# A nanobody against bacterial acylphosphatase

The surface this nanobody covers on bacterial acylphosphatase is a helix and the strand beside it, a mixture of hydrophobic and charged side chains. Every structure here is a computer model, and every binding outcome is a prediction drawn from it, not a measurement.

Target sequence: MVVHLIISGRVQGVGYRQWLRRQAEARGVSGWVRNRLDETVEAVLAGEAAAVEAVAVAAMNGPLGAKVDRIDRRPAEAGAWNEGAQQQGFEIRPTV

Starting nanobody: EVQLVESGGGLVQAGGSLRLSCVASGITVEDAGLAWYRQPPGNERDWVATIFRGKTMYADSVKGRFTVSRDNAKNTLYLQMNSLEPEDTATYYCWDIANDIWGQGTLVTVSS

In silico complex, binder last:
């Protein structure tokens, strides 16, 4: 299962990306997270369906100090994120 | 023991509405991360919506037509389905994500 999230609210500058990586790693979910210049957080979650859904539920709340207003969730296109050398881990990507 | 029981499915004309119920026991619906999934005939289960602590996410195919809600006093999750299309024909399941428990499902058939 691969899902794409755009997370809106008070979600930058509150440790959201580091916190989400820990949630993903704890459940064996791979993918990545990054800030966007429009003040959102973007994430791709890949793994077993139950684990991916658990991380997505956690993302709806976020860490202390975050206030999530909305999440736009879509299935990720099979080639859009890639199974390259990093598919075993969860990484923080540069802001775009 | 966690149990989820869906009901409210049936046959409906295109453009019609149905409300599905998912009665929970062994968990508190107010505190749980719960999802609606659907399985069209001969296809895989597809995500429909997720609710956790008053926040919701919807699949693009159902946004604006489907609404998830809950009645904490009855420990029940609802799916209000409006403007139904033949493509919405499926068995609908509720899912307790943390415990990985599924209901038995309720069949919705939308005829043209």
């Amino acid at each position: 299962m691969v899902v794409h999230l755009i997370i809106s609210g008070r979600v930058q500058g509150v440790g959201y990306r580091q916190w989400l990586r820990r949630q993903a790693e704890a459940r064996g979910v791979s993918g990545w997270v990054r800030n966007r210049l429009d003040e959102t957080v973007e994430a791709v979650l890949a793994g077993e369906a139950a684990a991916v859904e658990a991380v997505a539920v956690a993302a709806m709340n976020g860490p202390l100090g975050a206030k999530v207003d909305r999440i736009d969730r879509r299935p990720a296109e099979a080639g859009a994120w890639n199974e390259g050398a990093q598919q075993q881990g969860f990484e923080i990507r540069p802001t775009v | 023991e966690v149990q989820l029981v869906e009901s409210g499915g049936g046959l409906v004309q295109a453009g019609g509405s149905l409300r599905l119920s998912c009665v929970a026991s062994g968990i508190t619906v107010e505190d749980a991360g719960l999802a609606w999934y659907r399985q069209p005939p001969g296809n895989e289960r597809d995500w429909v919506a997720t609710i956790f602590r008053g926040k919701t996410m919807y699949a693009d195919s159902v946004k604006g037509r489907f609404t998830v809600s809950r009645d904490n006093a009855k420990n029940t999750l609802y799916l209000q389905m409006n403007s139904l299309e033949p493509e919405d024909t499926a068995t609908y399941y509720c899912w307790d994500i943390a415990n990985d428990i599924w209901g038995q499902g309720t069949l919705v058939t939308v005829s043209s």

Numbering is sequential along each chain, not by an antibody scheme. Replaced residues belong to the binder, and the residues they touch belong to the target. Each mutant is built from and compared with the incumbent, the best design so far. Replacements come in pairs, so explanations are inferences.

## Mutant 1

Q: Met57 in CDR2 packs against Met60, Ile71 and Arg73, while Asp100 in CDR3 grazes Ala50. With Met57 to Asn and Asp100 to Leu, is binding predicted to be tighter?

A: No, far less tight, with no reliable pose. Short, polar asparagine probably cannot cover the hydrophobic patch that methionine reaches.

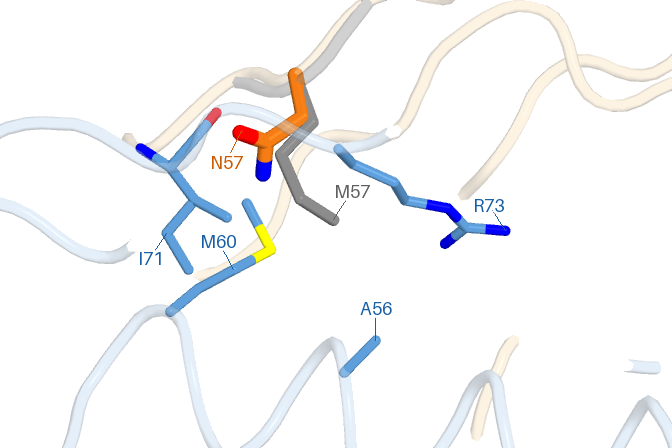
Met57 to Asn overlaid on the incumbent's pose near target Met60, Ile71 and Arg73, with the old side chain gray, the new orange and the target's residues blue. Only one of the repeated predictions is pictured each time, with dashes for its possible hydrogen bonds; the text counts only contacts that most of the models share.

## Mutant 2

Q: Lys55 in CDR2 rests on Met60 and Val68, and Trp95 in CDR3 on Ala50 and Glu53. If the binder carried Lys55 to Ile and Trp95 to Leu, would modelled binding strengthen?

A: No, it would weaken sharply. No convincing complex emerges, perhaps because leucine lacks tryptophan's broad face against the helix.

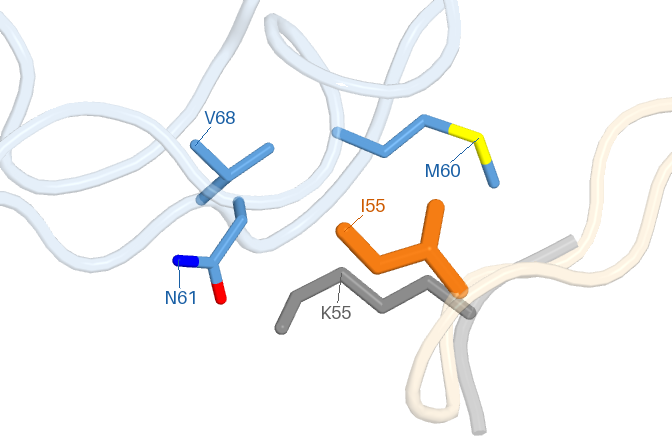
Lys55 to Ile overlaid on the incumbent's pose, near target Met60 and Val68.

## Mutant 3

Q: Gly33 in CDR1 brushes Val57, and Phe52 in CDR2 packs against Val57 and Met60. Do Gly33 to Tyr and Phe52 to Arg reduce predicted affinity?

A: Yes, greatly, and the placement becomes uncertain. Tyrosine may crowd the helix, while arginine brings charge to a hydrophobic spot.

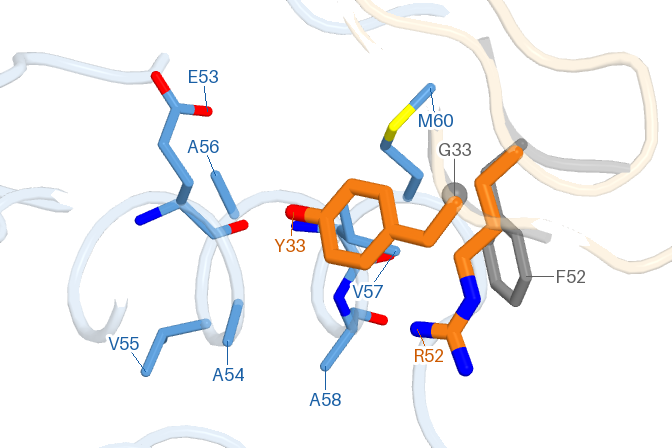
Gly33 to Tyr and Phe52 to Arg overlaid on the incumbent's pose, near target Val57 and Met60.

## Mutant 4

Q: Ile51 and Thr56 in CDR2 both just reach Met60. True or false: Ile51 to Glu with Thr56 to Met would favor predicted binding.

A: False; the pair strongly disfavors it, leaving no dependable pose. Such faint contacts explain little, though position 51 usually faces a nanobody's core, where charge is costly.

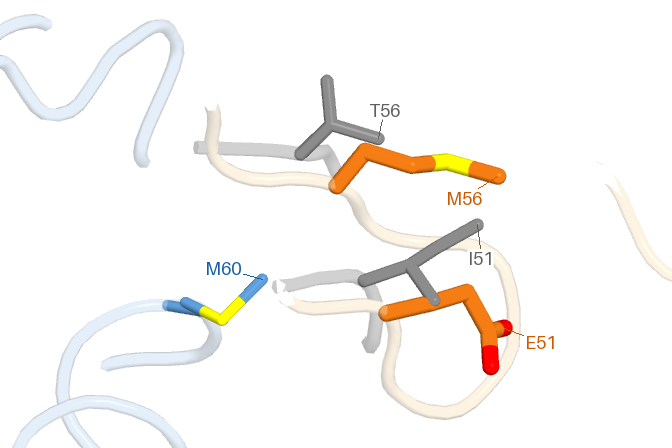
Ile51 to Glu and Thr56 to Met, near target Met60.

## Mutant 5

Q: Phe52 lies on Val57 and Met60, and Asp100 skims Ala50. Would Phe52 to Leu and Asp100 to His disrupt modelled binding?

A: Yes, severely, and the docking is unresolved. Leucine keeps the hydrophobicity, so the missing flat ring may matter.

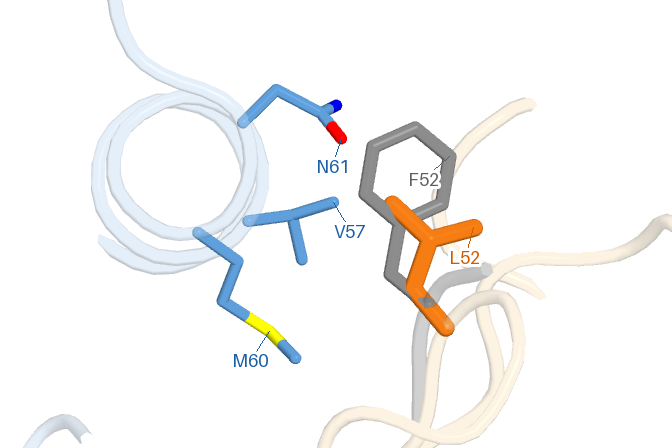
Phe52 to Leu, near target Val57, Met60 and Asn61.

## Mutant 6

Q: Lys55 contacts Met60 and Val68, while Ile97 in CDR3 sits against Glu53 and Ala54. Are Lys55 to Arg and Ile97 to Phe expected to increase affinity?

A: No; a large decrease is expected, with no trustworthy pose. Both side chains grow, and phenylalanine may be too bulky against the helix.

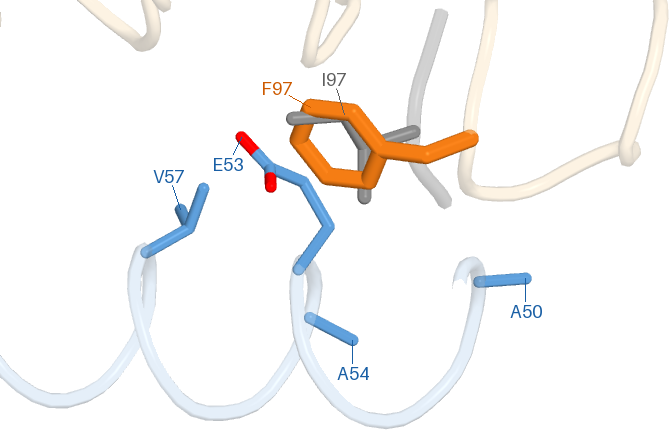
Ile97 to Phe, near target Glu53 and Ala54.

## Mutant 7

Q: Ile97 meets Glu53 and Ala54, and Asp100 lightly touches Ala50. With Ile97 to Asn and Asp100 to Gly, is binding predicted to be tighter?

A: No, much looser. The model cannot place the binder confidently. Asparagine gives up hydrophobic packing, and glycine may slacken the loop.

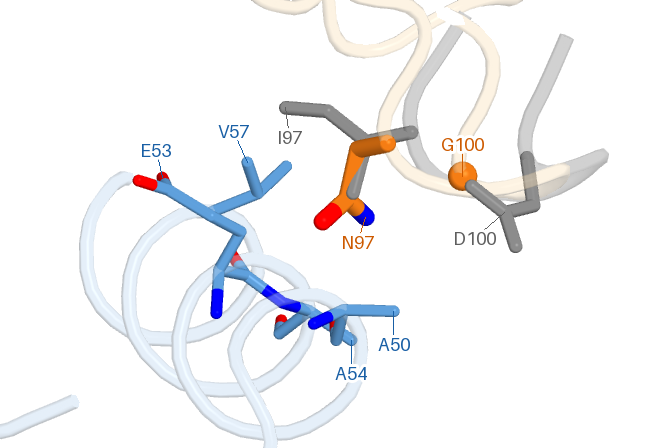
Ile97 to Asn and Asp100 to Gly, near target Ala50, Glu53 and Ala54.

## Mutant 8

Q: Lys55 leans on Met60 and Val68, and Tyr58 in CDR2 grazes Arg73. If the binder carried Lys55 to Leu and Tyr58 to Ile, would modelled binding strengthen?

A: Yes, it would, and this mutant becomes the incumbent. Leu55 keeps lysine's partners and adds Asp69, while Ile58 makes no lasting contact. Elsewhere, binder Arg53 gains a hydrogen bond to target Asn61, and binder Ile97 reaches target Val57. Uncharged leucine plausibly suits this hydrophobic patch, though neither replacement can be credited alone.

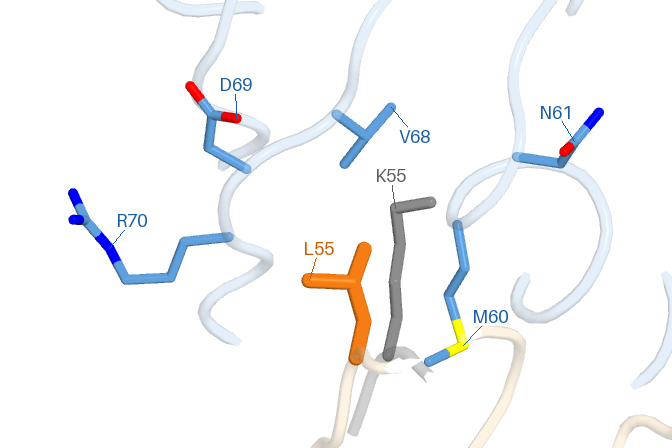
Lys55 to Leu, near target Met60, Val68 and Asp69.

## Mutant 9

Q: Leu55 now covers Met60, Val68 and Asp69, and Ile97 covers Glu53, Ala54 and Val57. Do Leu55 to Tyr and Ile97 to Leu reduce predicted affinity?

A: Yes, steeply, with no credible pose. Tyrosine may be oversized, and leucine branches differently from isoleucine, which could spoil a close fit.

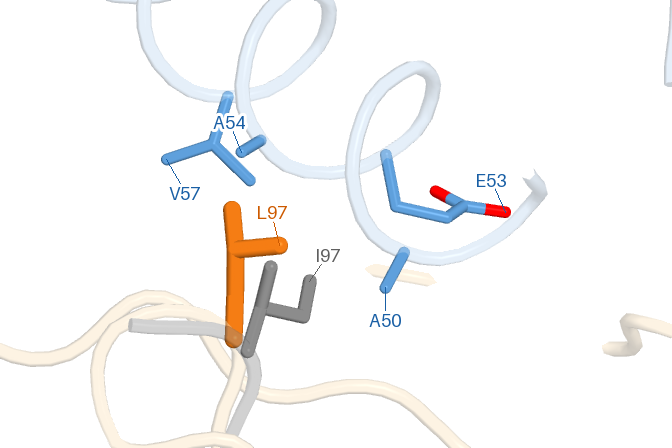
Ile97 to Leu overlaid on the incumbent's pose, near target Glu53, Ala54 and Val57.

## Mutant 10

Q: Thr50 in CDR2 lightly touches Glu53, Val57, Met60 and Arg73, and Ile97 packs against the helix. True or false: Thr50 to Asp with Ile97 to Val would favor predicted binding.

A: False; the pair heavily disfavors it, and the pose is doubtful. Aspartate may bury a charge near target Glu53, while valine shortens the reach to the helix.

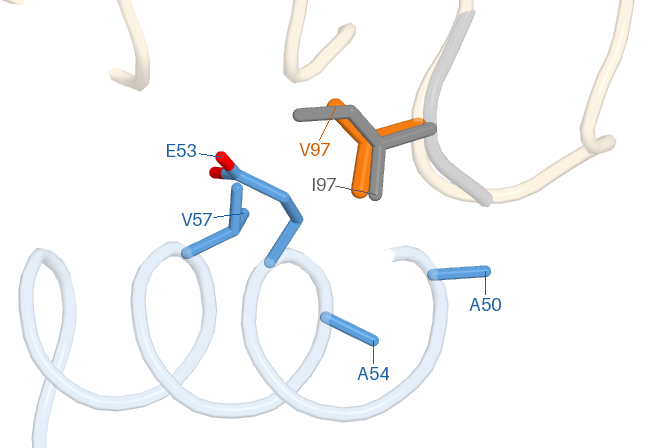
Ile97 to Val overlaid on the incumbent's pose, near target Ala54 and Val57.

## Mutant 11

Q: Leu55 and Met57 flank target Met60, reaching Val68 and Ile71 respectively. Would Leu55 to Arg and Met57 to Glu disrupt modelled binding?

A: Yes, drastically, and no clear arrangement emerges. Although target Asp69 and Arg73 offer opposite charges, hydrophobic cover probably matters more here.

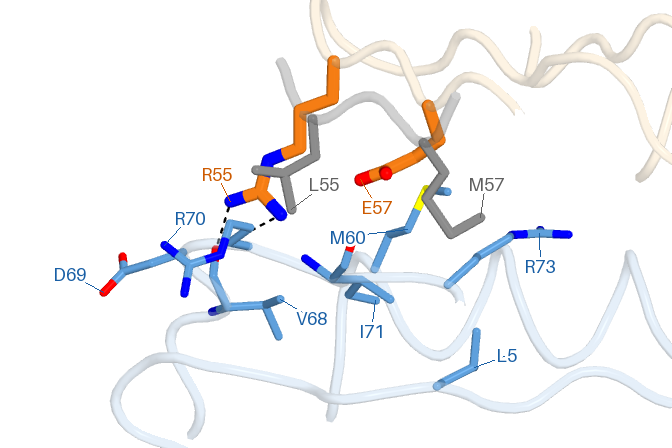
Leu55 to Arg and Met57 to Glu, near target Met60, Val68, Asp69, Ile71 and Arg73.

## Mutant 12

Q: Leu55 rests on Met60, Val68 and Asp69, and Ile97 on Glu53, Ala54 and Val57. Are Leu55 to Ile and Ile97 to Phe expected to increase affinity?

A: No; a large drop is expected, without a settled pose. Each replacement has appeared in an earlier losing pair. Both stay hydrophobic, which suggests that shape counts too.

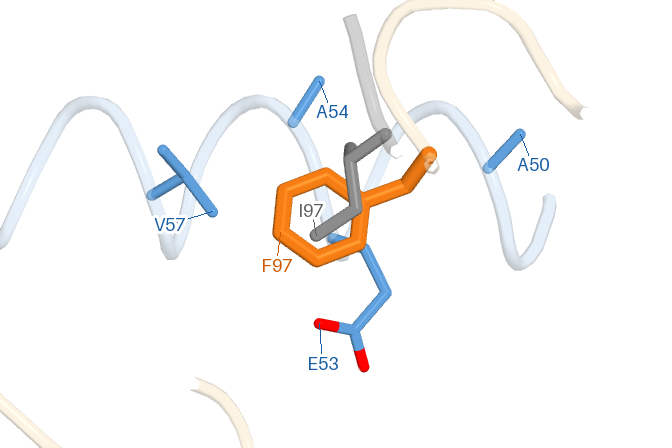
Ile97 to Phe, near target Glu53, Ala54 and Val57.

## Mutant 13

Q: Thr56 skims Met60 and Ile71, while Ile97 presses on the helix. With Thr56 to Val and Ile97 to Gln, is binding predicted to be tighter?

A: No, far weaker, and the docking is unreliable. Valine nearly matches threonine's shape, so polar glutamine facing target Ala54 and Val57 seems the likelier cause.

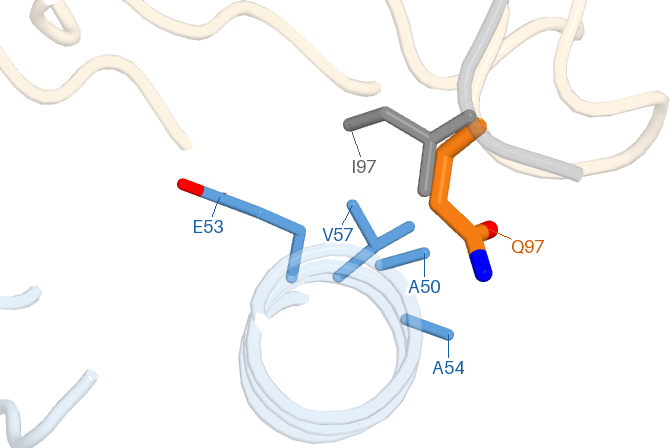
Ile97 to Gln overlaid on the incumbent's pose, near target Ala54 and Val57.

## Mutant 14

Q: Gly33 brushes Val57, and Arg53 in CDR2 hydrogen-bonds to Asn61. If the binder carried Gly33 to Ser and Arg53 to Asn, would modelled binding strengthen?

A: No, it would weaken greatly, leaving the placement uncertain. Asparagine may fall short of target Asn61, and even serine may crowd the space glycine leaves.

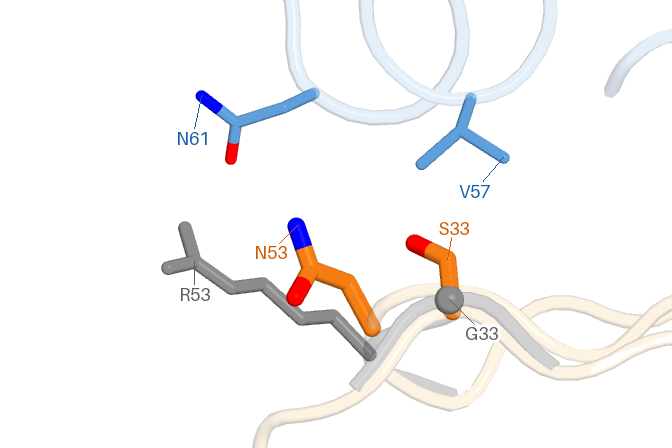
Gly33 to Ser and Arg53 to Asn overlaid on the incumbent's pose, near target Val57 and Asn61.

## Mutant 15

Q: Phe52 packs against Val57, Met60 and Asn61, while Asp100 now has no persistent contact. Do Phe52 to Tyr and Asp100 to Asn reduce predicted affinity?

A: No, they raise it, making this mutant the incumbent. Tyr52 stays on Val57 and Met60 but leaves Asn61, and Asn100 grazes Ala50. Binder Arg53 loses its hydrogen bond to Asn61. These contacts do not explain the gain, though keeping the ring and shedding a negative charge on the way to target Glu53 may help.

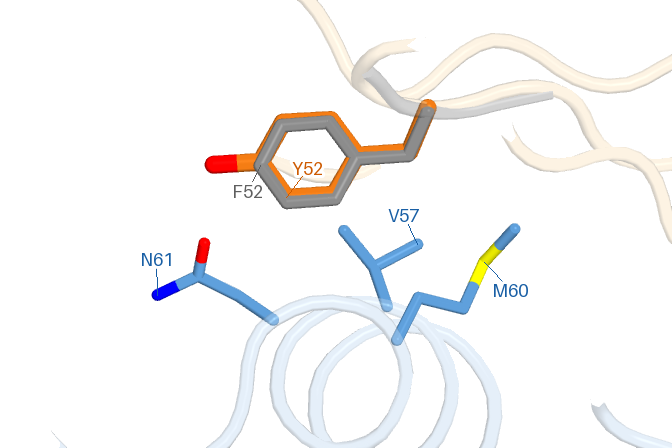
Phe52 to Tyr, near target Val57, Met60 and Asn61.

## Mutant 16

Q: Thr50 just reaches Glu53, Val57, Met60 and Arg73, and Ile97 lies on Glu53, Ala54 and Val57. True or false: Thr50 to Lys with Ile97 to Val would favor predicted binding.

A: False; the pair strongly disfavors it, with no dependable pose. Position 50 may tolerate neither charge, but both mutants there also carry Val97, which could be responsible.

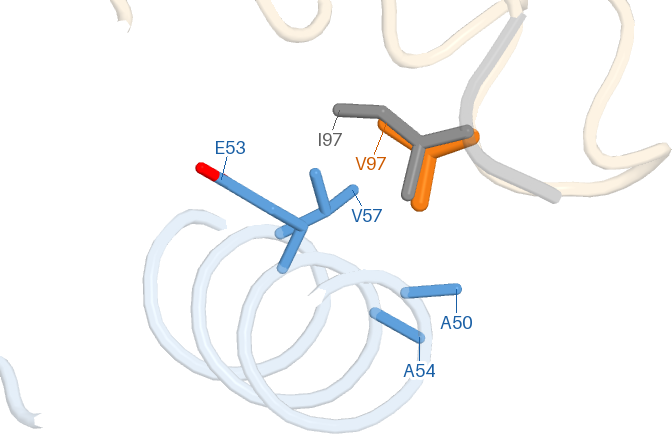
Ile97 to Val overlaid on the incumbent's pose, near target Glu53, Ala54 and Val57.

## What this target wants

The best design is mutant 15, carrying Phe52 to Tyr, Lys55 to Leu, Tyr58 to Ile and Asp100 to Asn. It is predicted to bind far better than the start, with moderate confidence in its interface.

Final nanobody: EVQLVESGGGLVQAGGSLRLSCVASGITVEDAGLAWYRQPPGNERDWVATIYRGLTMIADSVKGRFTVSRDNAKNTLYLQMNSLEPEDTATYYCWDIANNIWGQGTLVTVSS

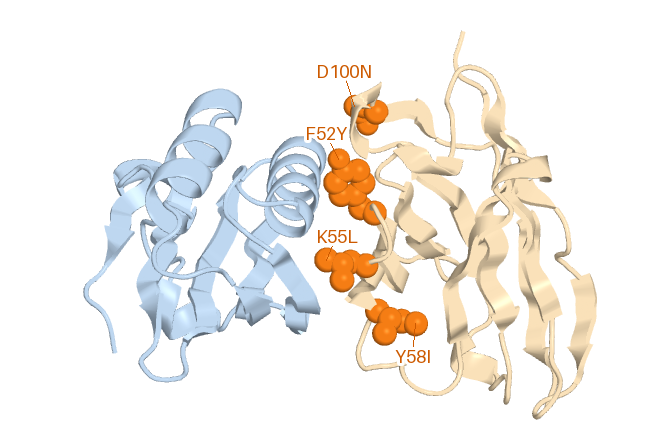
The final complex, with the target pale blue, the binder pale orange and side chains that differ from the start as orange spheres.

The predictions favor closely fitted hydrophobic cover around target Met60. The binder supplies an aromatic ring at 52 that also meets Val57, leucine at 55 toward Val68, and methionine at 57 toward Ile71. Further along the helix, binder Trp95 covers Ala50 and Glu53, and Ile97 covers Glu53, Ala54 and Val57.

The framework, never varied here, adds the polar links. Binder Tyr37 hydrogen-bonds to target Glu53, and binder Asp60 forms a salt bridge with target Arg74, while binder Trp47 packs against target Arg73.

With the caution that no replacement is tested alone, the predictions favor keeping binder Gly33 small and avoiding new charges at binder positions 50, 51, 52, 55 and 57. They also favor leaving Ile97 in place, since every mutant that alters it fares far worse, even with leucine or valine.